The target is the antitoxin Xre-like helix-turn-helix domain-containing protein from Aeromonas.

Target sequence: MAATASLPRQQPAVDPSKALPVVFRILDKWQCSTDEQLRLLGITSRSTLNKYKEASGGIRLSADLQERMSYLLNIHKSLRLLFSLDESIYGWVRKPNSHPFFAGRSAMEVMQGGRVADLYEVATRLHAWRGEMA

Starting nanobody, numbered sequentially along the chain: EVQLVESGGGLVQPGGSLRLSCAASGFTIRNYIMAWFRQAPGKEREFVAESANRFAINYGASVVGRFTMSRDDSKNTVYLQMNSLRAEDTAVYYCAALPPKYVGGPFQYWGQGTLVTVSS

Structure prediction before any mutation:
């Protein structure tokens, strides 16, 4: 099985800002509004967000943003391992979920809480579901 | 030999409910992505639901909120509970399976289908 070009490679990063295009591609496929992107990334202004969208590397990123990006990448990786259809891989985050942690909320609703911990909670639960399957 | 056998289809009035079953043999569903698809006459096959396990489930937009997929690994069976049925739900419903090593590719195994007709 060949790795797809759209998946982030899990190798040591010399420059973590090089993951920005991949992260924004994921958020675009999740149909995130500007406000949703700001909350997911912990960014307070549209001008900063636009700067990061235009970057091709060479930008200093806060530790908070790097951690958020890591969880978003891990969430995407987990979804690609748990589902076979693009509709599921990119649509699941918006579907209401009856699992006790989500309690009727979608993963996107949880992640719009704005904290790094909100992303962590979604990422770790999806990761655990991979272990039950694999 | 891998087999998937759907059952539970039939004639139902609009607003009614049906429960479909898909019994699997020749493999253990626990490690498989299981799915439901449907095909109305003259139309392309449509995704209904897929499930990697009891937590990782997704639904097609046309059925979300009305249909519930579940799995019983001990009986090697998946189910589709269909509520609030509408005329546009009329179709042959197919169970499908995808082995873990082929995730990312097309579903490998398909049942023969069970007919659901929603009509007054």
């Amino acid at each position: 099985m060949a790795a797809t070009a759209s998946l982030p490679r899990q190798q040591p990063a010399v420059d973590p800002s090089k993951a920005l295009p991949v992260v924004f591609r994921i958020l675009d496929k999740w149909q995130c509004s500007t406000d949703e992107q700001l909350r997911l990334l912990g960014i307070t202004s549209r001008s900063t967000l636009n700067k990061y969208k235009e970057a091709s590397g060479g930008i200093r990123l806060s530790a908070d943003l790097q951690e958020r990006m890591s969880y978003l990448l891990n969430i995407h990786k987990s979804l690609r391992l748990l589902f076979s259809l693009d509709e599921s891989i990119y649509g699941w985050v918006r579907k209401p979920n009856s699992h006790p942690f989500f309690a009727g909320r979608s993963a996107m609703e949880v992640m719009q809480g704005g904290r790094v911990a909100d992303l962590y909670e979604v990422a770790t639960r999806l990761h655990a579901w991979r272990g039950e399957m694999a | 030999e891998v087999q998937l056998v759907e059952s539970g289809g039939g004639l139902v009035q609009p607003g009614g409910s049906l429960r479909l079953s898909c019994a699997a043999s020749g493999f253990t569903i626990r490690n498989y992505i299981m799915a439901w698809f449907r095909q109305a006459p003259g139309k392309e096959r449509e995704f209904v639901a897929e499930s990697a396990n009891r937590f990782a489930i997704n639904y097609g937009a046309s059925v979300v909120g009305r249909f519930t997929m579940s799995r019983d690994d001990s009986k090697n069976t998946v189910y589709l509970q269909m509520n609030s049925l509408r005329a546009e739900d009329t179709a042959v419903y197919y169970c499908a399976a995808l082995p873990p090593k082929y995730v990312g590719g097309p579903f490998q195994y398909w049942g023969q289908g069970t007919l659901v007709t929603v009509s007054s």

All structures and binding effects described here are computed, not measured.

## Variant 1: Tyr59Glu

With Tyr59Glu in the binder's CDR2, predicted affinity rises sharply. The tyrosine hydrogen-bonds to the target's Lys95 through its backbone, whereas the glutamate forms a salt bridge with that lysine. Pairing opposite charges probably accounts for much of the gain, though neighbouring contacts also adjust. This variant becomes the running best.

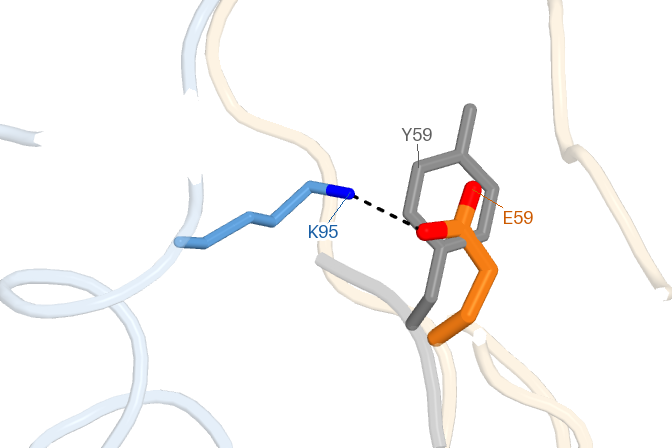
Tyr59Glu beside the target's Lys95, with the old side chain in gray, the new one in orange and target residues in blue. In every panel, a dashed line is a polar contact in that particular model; the text counts only contacts that most of the models share.

## Variant 2: Asn58Tyr and Phe107Tyr

Asn58Tyr in CDR2 and Phe107Tyr in CDR3 together improve the modelled interface. Asn58 reaches only the target's Ser88; the tyrosine gives up that hydrogen bond but lies against Phe83, Glu87, Ser88, Gly91 and Trp92. Either ring at 107 rests on the target's Ser84. The broader packing at 58 is the likelier cause, though it is not isolated here. Both replacements are carried forward.

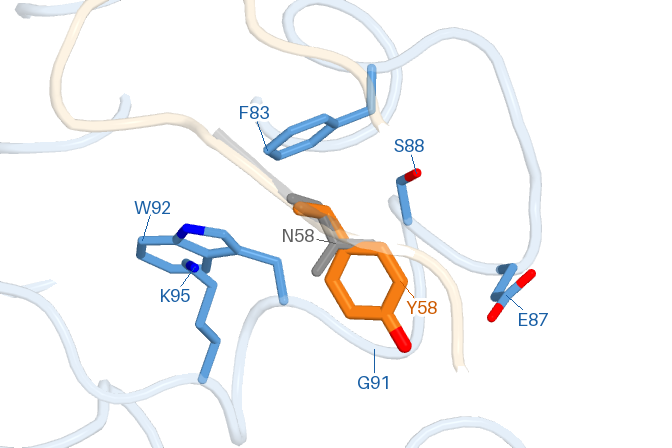
Asn58Tyr with the target's Phe83, Glu87, Ser88, Gly91 and Trp92.

## Variant 3: Ile33Pro and Phe55Leu

Combining Ile33Pro in CDR1 with Phe55Leu in CDR2 gives a design predicted to bind worse. Proline abandons the isoleucine's hydrophobic contacts with the target's Leu82, Phe83 and Met133. Leucine keeps Trp129 and reaches Ala134, but loses the target's His99 and Pro100 and a backbone hydrogen bond to Asn97. Either loss could matter, and neither replacement is kept.

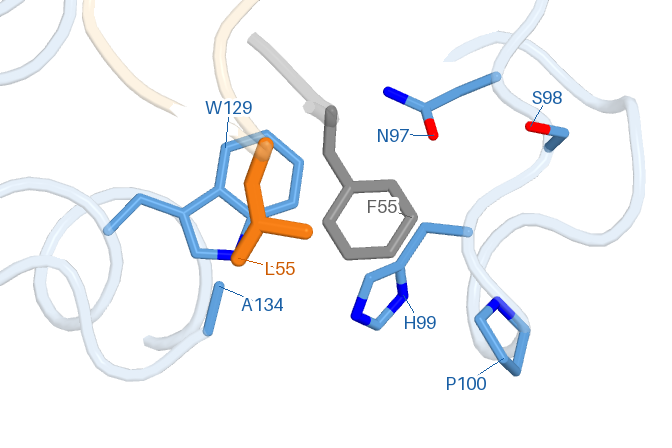
Phe55Leu near the target's Asn97, His99, Pro100, Trp129 and Ala134.

## Variant 4: Phe55Ile and Tyr58Trp

The modelled interface deteriorates with Phe55Ile and Tyr58Trp. Isoleucine still touches the target's His99 and Trp129, but loses Pro100, and its backbone bonds to Trp92 instead of Asn97. Tryptophan retains the tyrosine's partners, adds Lys95 and hydrogen-bonds to Glu87. Those additions do not rescue the pair, perhaps because the ring at 55 is missed. The running best stands.

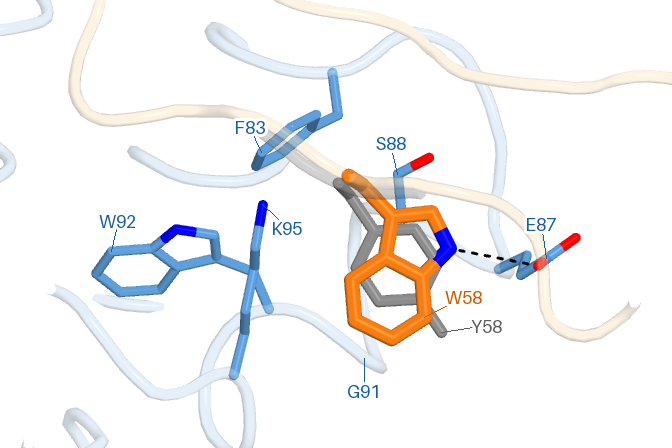
Tyr58Trp among the target's Phe83, Glu87, Ser88, Gly91, Trp92 and Lys95.

## Variant 5: Ala56Pro and Tyr58Phe

Predicted affinity falls steeply with Ala56Pro and Tyr58Phe, both in CDR2. The contacts do not explain it: both residues keep their target partners, with proline adding Leu82 and phenylalanine adding Lys95. Proline restricts the backbone and removes an amide hydrogen, so it may strain the loop. The pair is dropped.

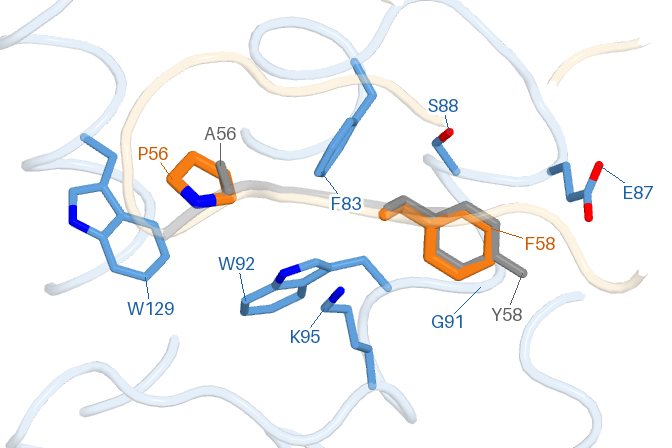
Tyr58Phe and Ala56Pro with the target's Phe83, Glu87, Ser88, Trp92 and Trp129.

## Variant 6: Glu50Gln and Ile57Phe

A variant with Glu50Gln and Ile57Phe, again in CDR2, is predicted to bind much worse. Glu50 hydrogen-bonds to the target's Ser88 and the backbone of Ser84 and Leu85. Glutamine keeps bonds to both serines but lets go of Leu85, while either residue at 57 only grazes the target. A carboxylate may suit this loop better because both its oxygens accept hydrogen bonds. Neither replacement is retained.

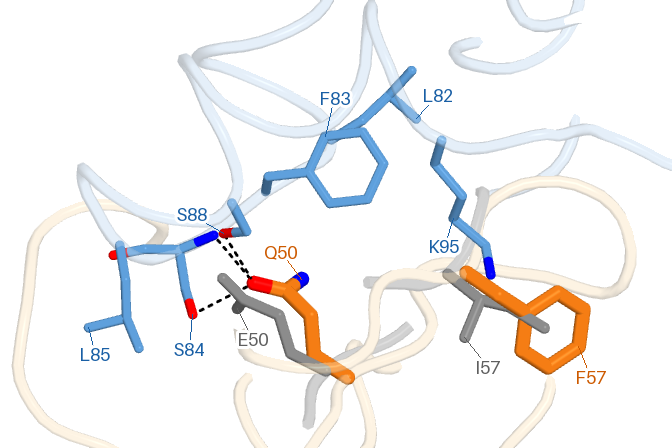
Glu50Gln and Ile57Phe near the target's Phe83, Ser84, Leu85, Ser88 and Lys95.

## Variant 7: Arg54Asn and Pro100Arg

With Arg54Asn in CDR2 and Pro100Arg in CDR3, predicted affinity rises. Neither residue at 54 holds a lasting contact. The binder's Pro100 only brushes the target's Met133, whereas arginine lies against it and hydrogen-bonds to the backbone of Trp129. Its reach and positive charge plausibly suit this helix end, although the pair shares the credit. The binder's Asn53 also gains a bond to the target's Glu132. This is the new running best.

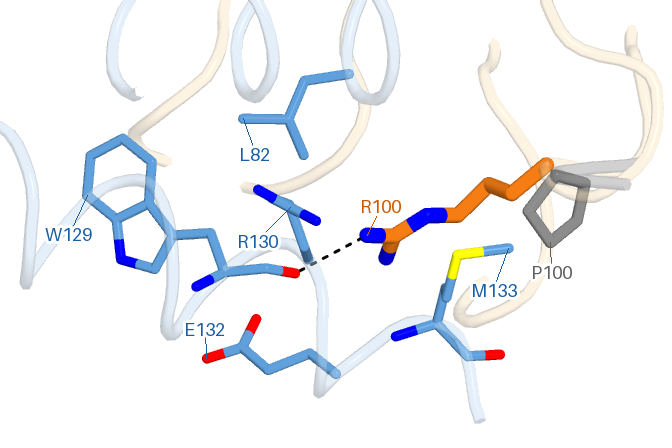
Pro100Arg beside the target's Trp129, Glu132 and Met133.

## Variant 8: Asn53Ser and Phe55Gln

The CDR2 replacements Asn53Ser and Phe55Gln make the modelled interface deteriorate badly. Serine loses the bond to the target's Glu132, and glutamine merely skims His99, where phenylalanine sits against both His99 and Trp129. The binder shifts its pose, and its Ile33, Ala52 and Ala56 lose contacts with the target's Leu82 or Phe83, suggesting that an anchor has gone. The running best is unchanged.

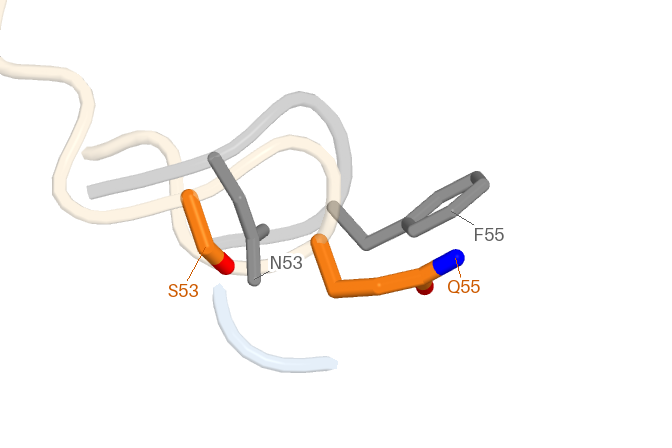
Phe55Gln and Asn53Ser, with the old binder laid onto the new pose and no target residue close enough to draw.

## Variant 9: Phe55Leu and Val103Thr

Predicted affinity falls when Phe55Leu is paired with Val103Thr in CDR3. Leucine touches the target's Trp129 and Glu132, but loses His99 and the backbone bonds to Trp92 and Asn97. Threonine trades valine's packing on the target's Leu81 for a bond to the Arg80 backbone. Leucine has now featured in two setbacks, hinting that hydrophobicity alone is insufficient at 55. The pair is set aside.

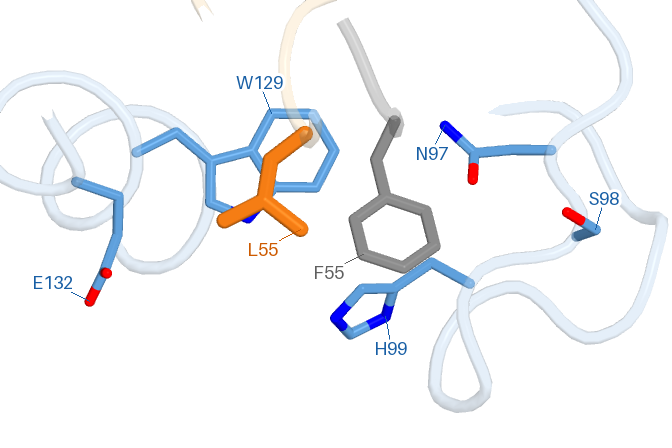
Phe55Leu with the target's Asn97, His99, Trp129 and Glu132.

## Variant 10: Tyr58Phe

Tyr58Phe alone leaves predicted affinity essentially unchanged. Phenylalanine covers the same target residues as tyrosine, so the hydroxyl appears dispensable, as does the bond from the binder's Asn53 to Glu132, which disappears here. This also points to Ala56Pro as the likely problem in variant 5. The running best keeps its tyrosine.

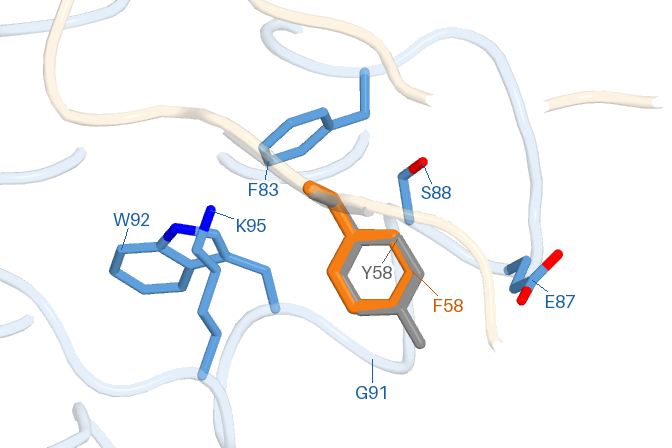
Tyr58Phe against the target's Phe83, Glu87, Ser88, Gly91 and Trp92.

## Variant 11: Ala56Gly and Arg100Glu

With Ala56Gly and Arg100Glu, the design is predicted to bind far worse. It finds no reliable pose, so new contacts cannot be read. Glycine removes the methyl that sits against the target's Leu82, Phe83 and Trp129, and glutamate brings negative charge near the Trp129 backbone and Glu132. Either could be responsible, and both are discarded.

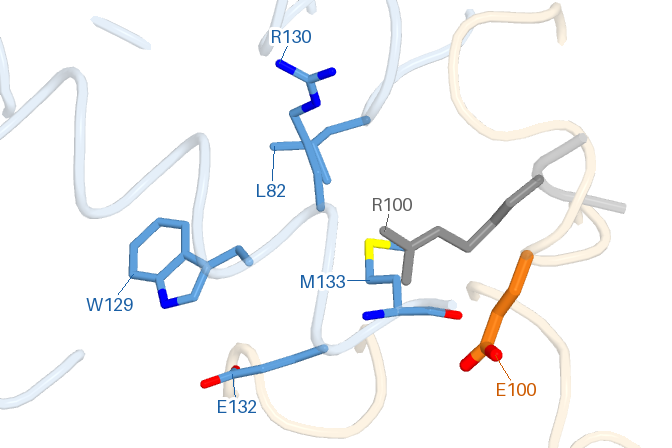
Arg100Glu near the target's Trp129, Arg130, Glu132 and Met133.

## Variant 12: Glu59Ser and Arg100Phe

Glu59Ser together with Arg100Phe makes the modelled interface deteriorate. Serine cannot form the salt bridge and scarcely reaches the target's Lys95. Phenylalanine preserves packing on the target's Met133 but cannot replace arginine's hydrogen bond to the Trp129 backbone. Two polar links go at once, so their costs cannot be separated. The running best stays.

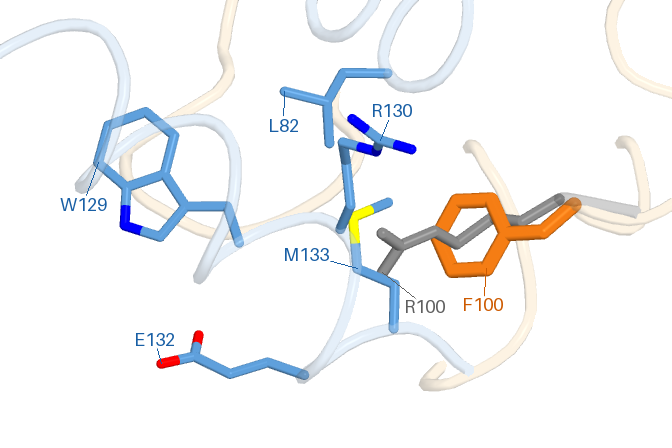
Arg100Phe alongside the target's Trp129, Glu132 and Met133.

## Variant 13: Glu50Thr and Tyr107Leu

Predicted affinity falls heavily with Glu50Thr and Tyr107Leu. Threonine touches only the target's Phe83 and makes none of glutamate's hydrogen bonds, presumably because it is too short. Leucine also loses the tyrosine's contact with the target's Ser84. Both replacements loosen the hold on the same loop, and neither goes forward.

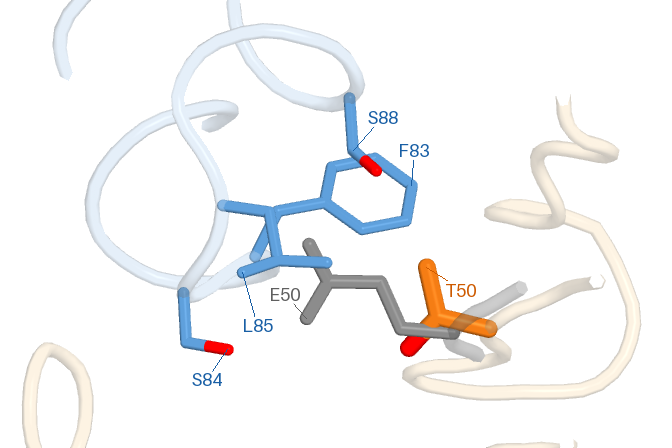
Glu50Thr facing the target's Phe83, Ser84, Leu85 and Ser88.

## Variant 14: Phe55Asn and Val103Tyr

The variant carrying Phe55Asn and Val103Tyr is predicted to bind much worse. Asparagine keeps only the target's Trp129, losing His99 and both backbone bonds, while tyrosine at 103 rests on Arg80 instead of Leu81. As with glutamine, a polar amide seems a poor substitute for the ring at 55, though 103 may contribute. The running best holds.

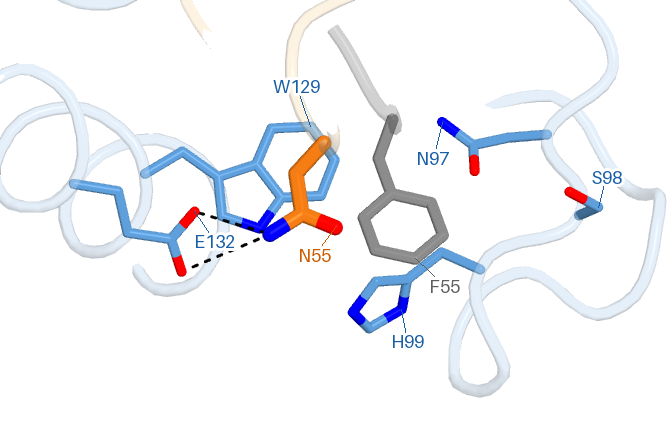
Phe55Asn near the target's Asn97, His99 and Trp129.

## Variant 15: Asn31Thr and Phe55Tyr

Asn31Thr in CDR1 and Phe55Tyr leave the modelled interface about as good as before. Threonine settles against the target's Met133, which asparagine hardly reaches. Tyrosine preserves phenylalanine's backbone bonds and its packing on the target's His99 and Trp129, and adds Ser98, consistent with an aromatic ring being what this site needs. Without a clear gain, neither is adopted.

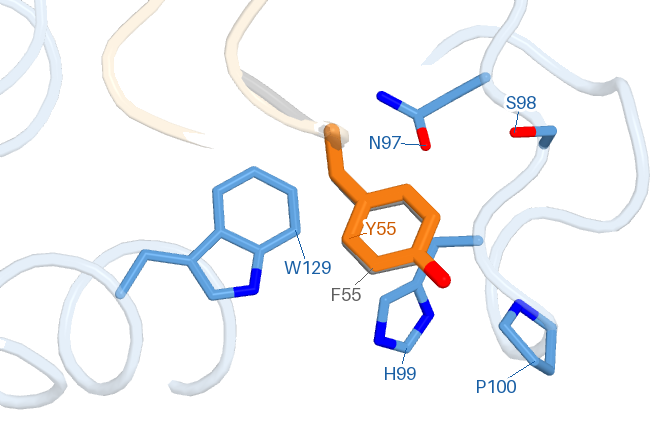
Phe55Tyr with the target's Asn97, Ser98, His99 and Trp129.

## Variant 16: Glu50Val and Phe55Tyr

Pairing Glu50Val with Phe55Tyr makes predicted affinity fall drastically, and no dependable pose emerges. Since Tyr55 was tolerated in the previous variant, valine is the probable cause: its side chain can make none of glutamate's hydrogen bonds to the target's Ser84, Leu85 and Ser88. The running best is retained.

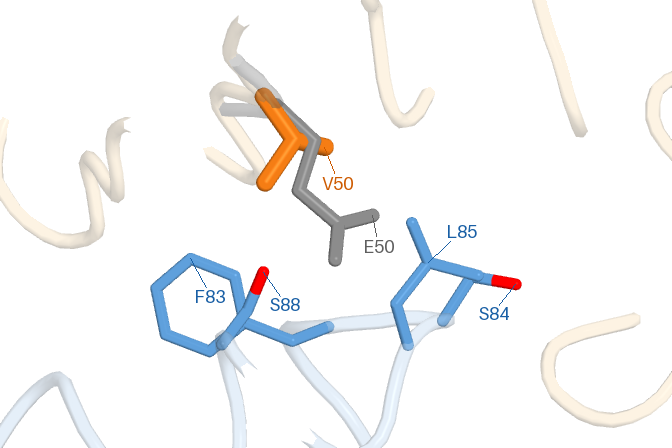
Glu50Val, laid onto the earlier design's pose, beside the target's Phe83, Ser84, Leu85 and Ser88.

## Variant 17: Tyr58Ser

With Tyr58Ser alone, the modelled interface deteriorates severely. Serine hydrogen-bonds to the target's Ser88 and touches Phe83 and Lys95, but leaves Glu87, Gly91 and Trp92 uncovered. Set beside the neutral Tyr58Phe, this argues that the ring's broad surface matters far more than a hydroxyl. Tyr58 stays.

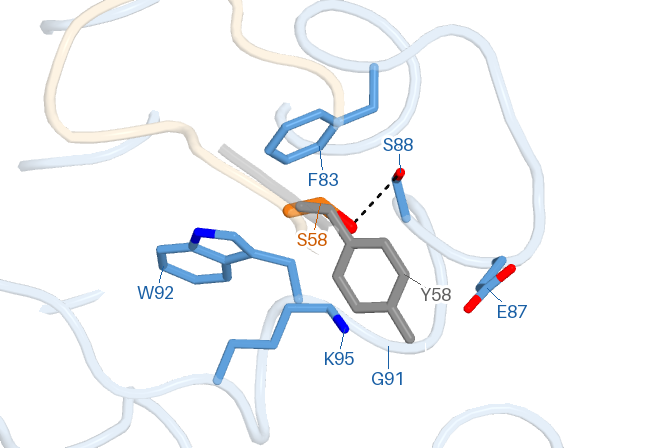
Tyr58Ser among the target's Phe83, Glu87, Ser88, Gly91, Trp92 and Lys95.

## Variant 18: Tyr58Leu and Glu59Gln

Tyr58Leu with Glu59Gln is predicted to bind far worse. Leucine keeps most of the tyrosine's partners but loses the target's Phe83, and uncharged glutamine gives up the salt bridge, making only glancing contact with Lys95. Both losses plausibly contribute, and the pair is not kept.

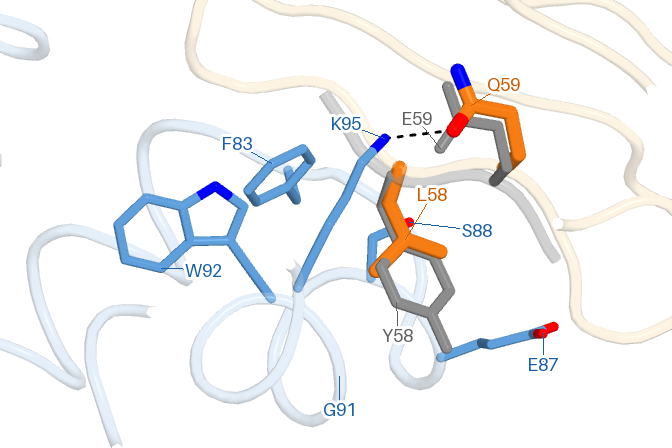
Tyr58Leu and Glu59Gln with the target's Phe83, Ser88, Trp92 and Lys95.

## What this target wants

The best design overall is variant 7, which carries Arg54Asn, Asn58Tyr, Tyr59Glu, Pro100Arg and Phe107Tyr and is predicted to bind far better than the starting nanobody.

Final sequence: EVQLVESGGGLVQPGGSLRLSCAASGFTIRNYIMAWFRQAPGKEREFVAESANNFAIYEGASVVGRFTMSRDDSKNTVYLQMNSLRAEDTAVYYCAALPRKYVGGPYQYWGQGTLVTVSS

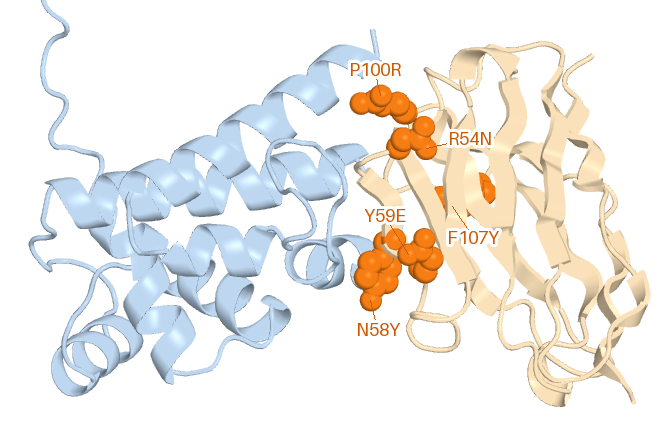
The final complex, with the target in pale blue, the binder in pale orange and side chains that differ from the start as orange spheres.

The predictions favor an interface carried mainly by CDR2. The best-supported preferences are glutamate at binder position 59, to pair with the target's Lys95, and tyrosine or phenylalanine at 58, to cover Phe83 and the helix around Ser88. Evidence from paired replacements also favors glutamate at 50 for the target's Ser84, Leu85 and Ser88, phenylalanine or tyrosine at 55 against His99 and Trp129, alanine at 56, and arginine at 100 to reach the Trp129 backbone. The binder's Ile33, Val103 and Tyr107 add supporting packing, though their individual worth is untested.

The predictions argue against neutralizing 50 or 59, putting aliphatic or small polar side chains at 55 or 58, and, more tentatively, using proline or glycine at 56 or an acid at 100. Extra contacts alone do not ensure a better modelled interface.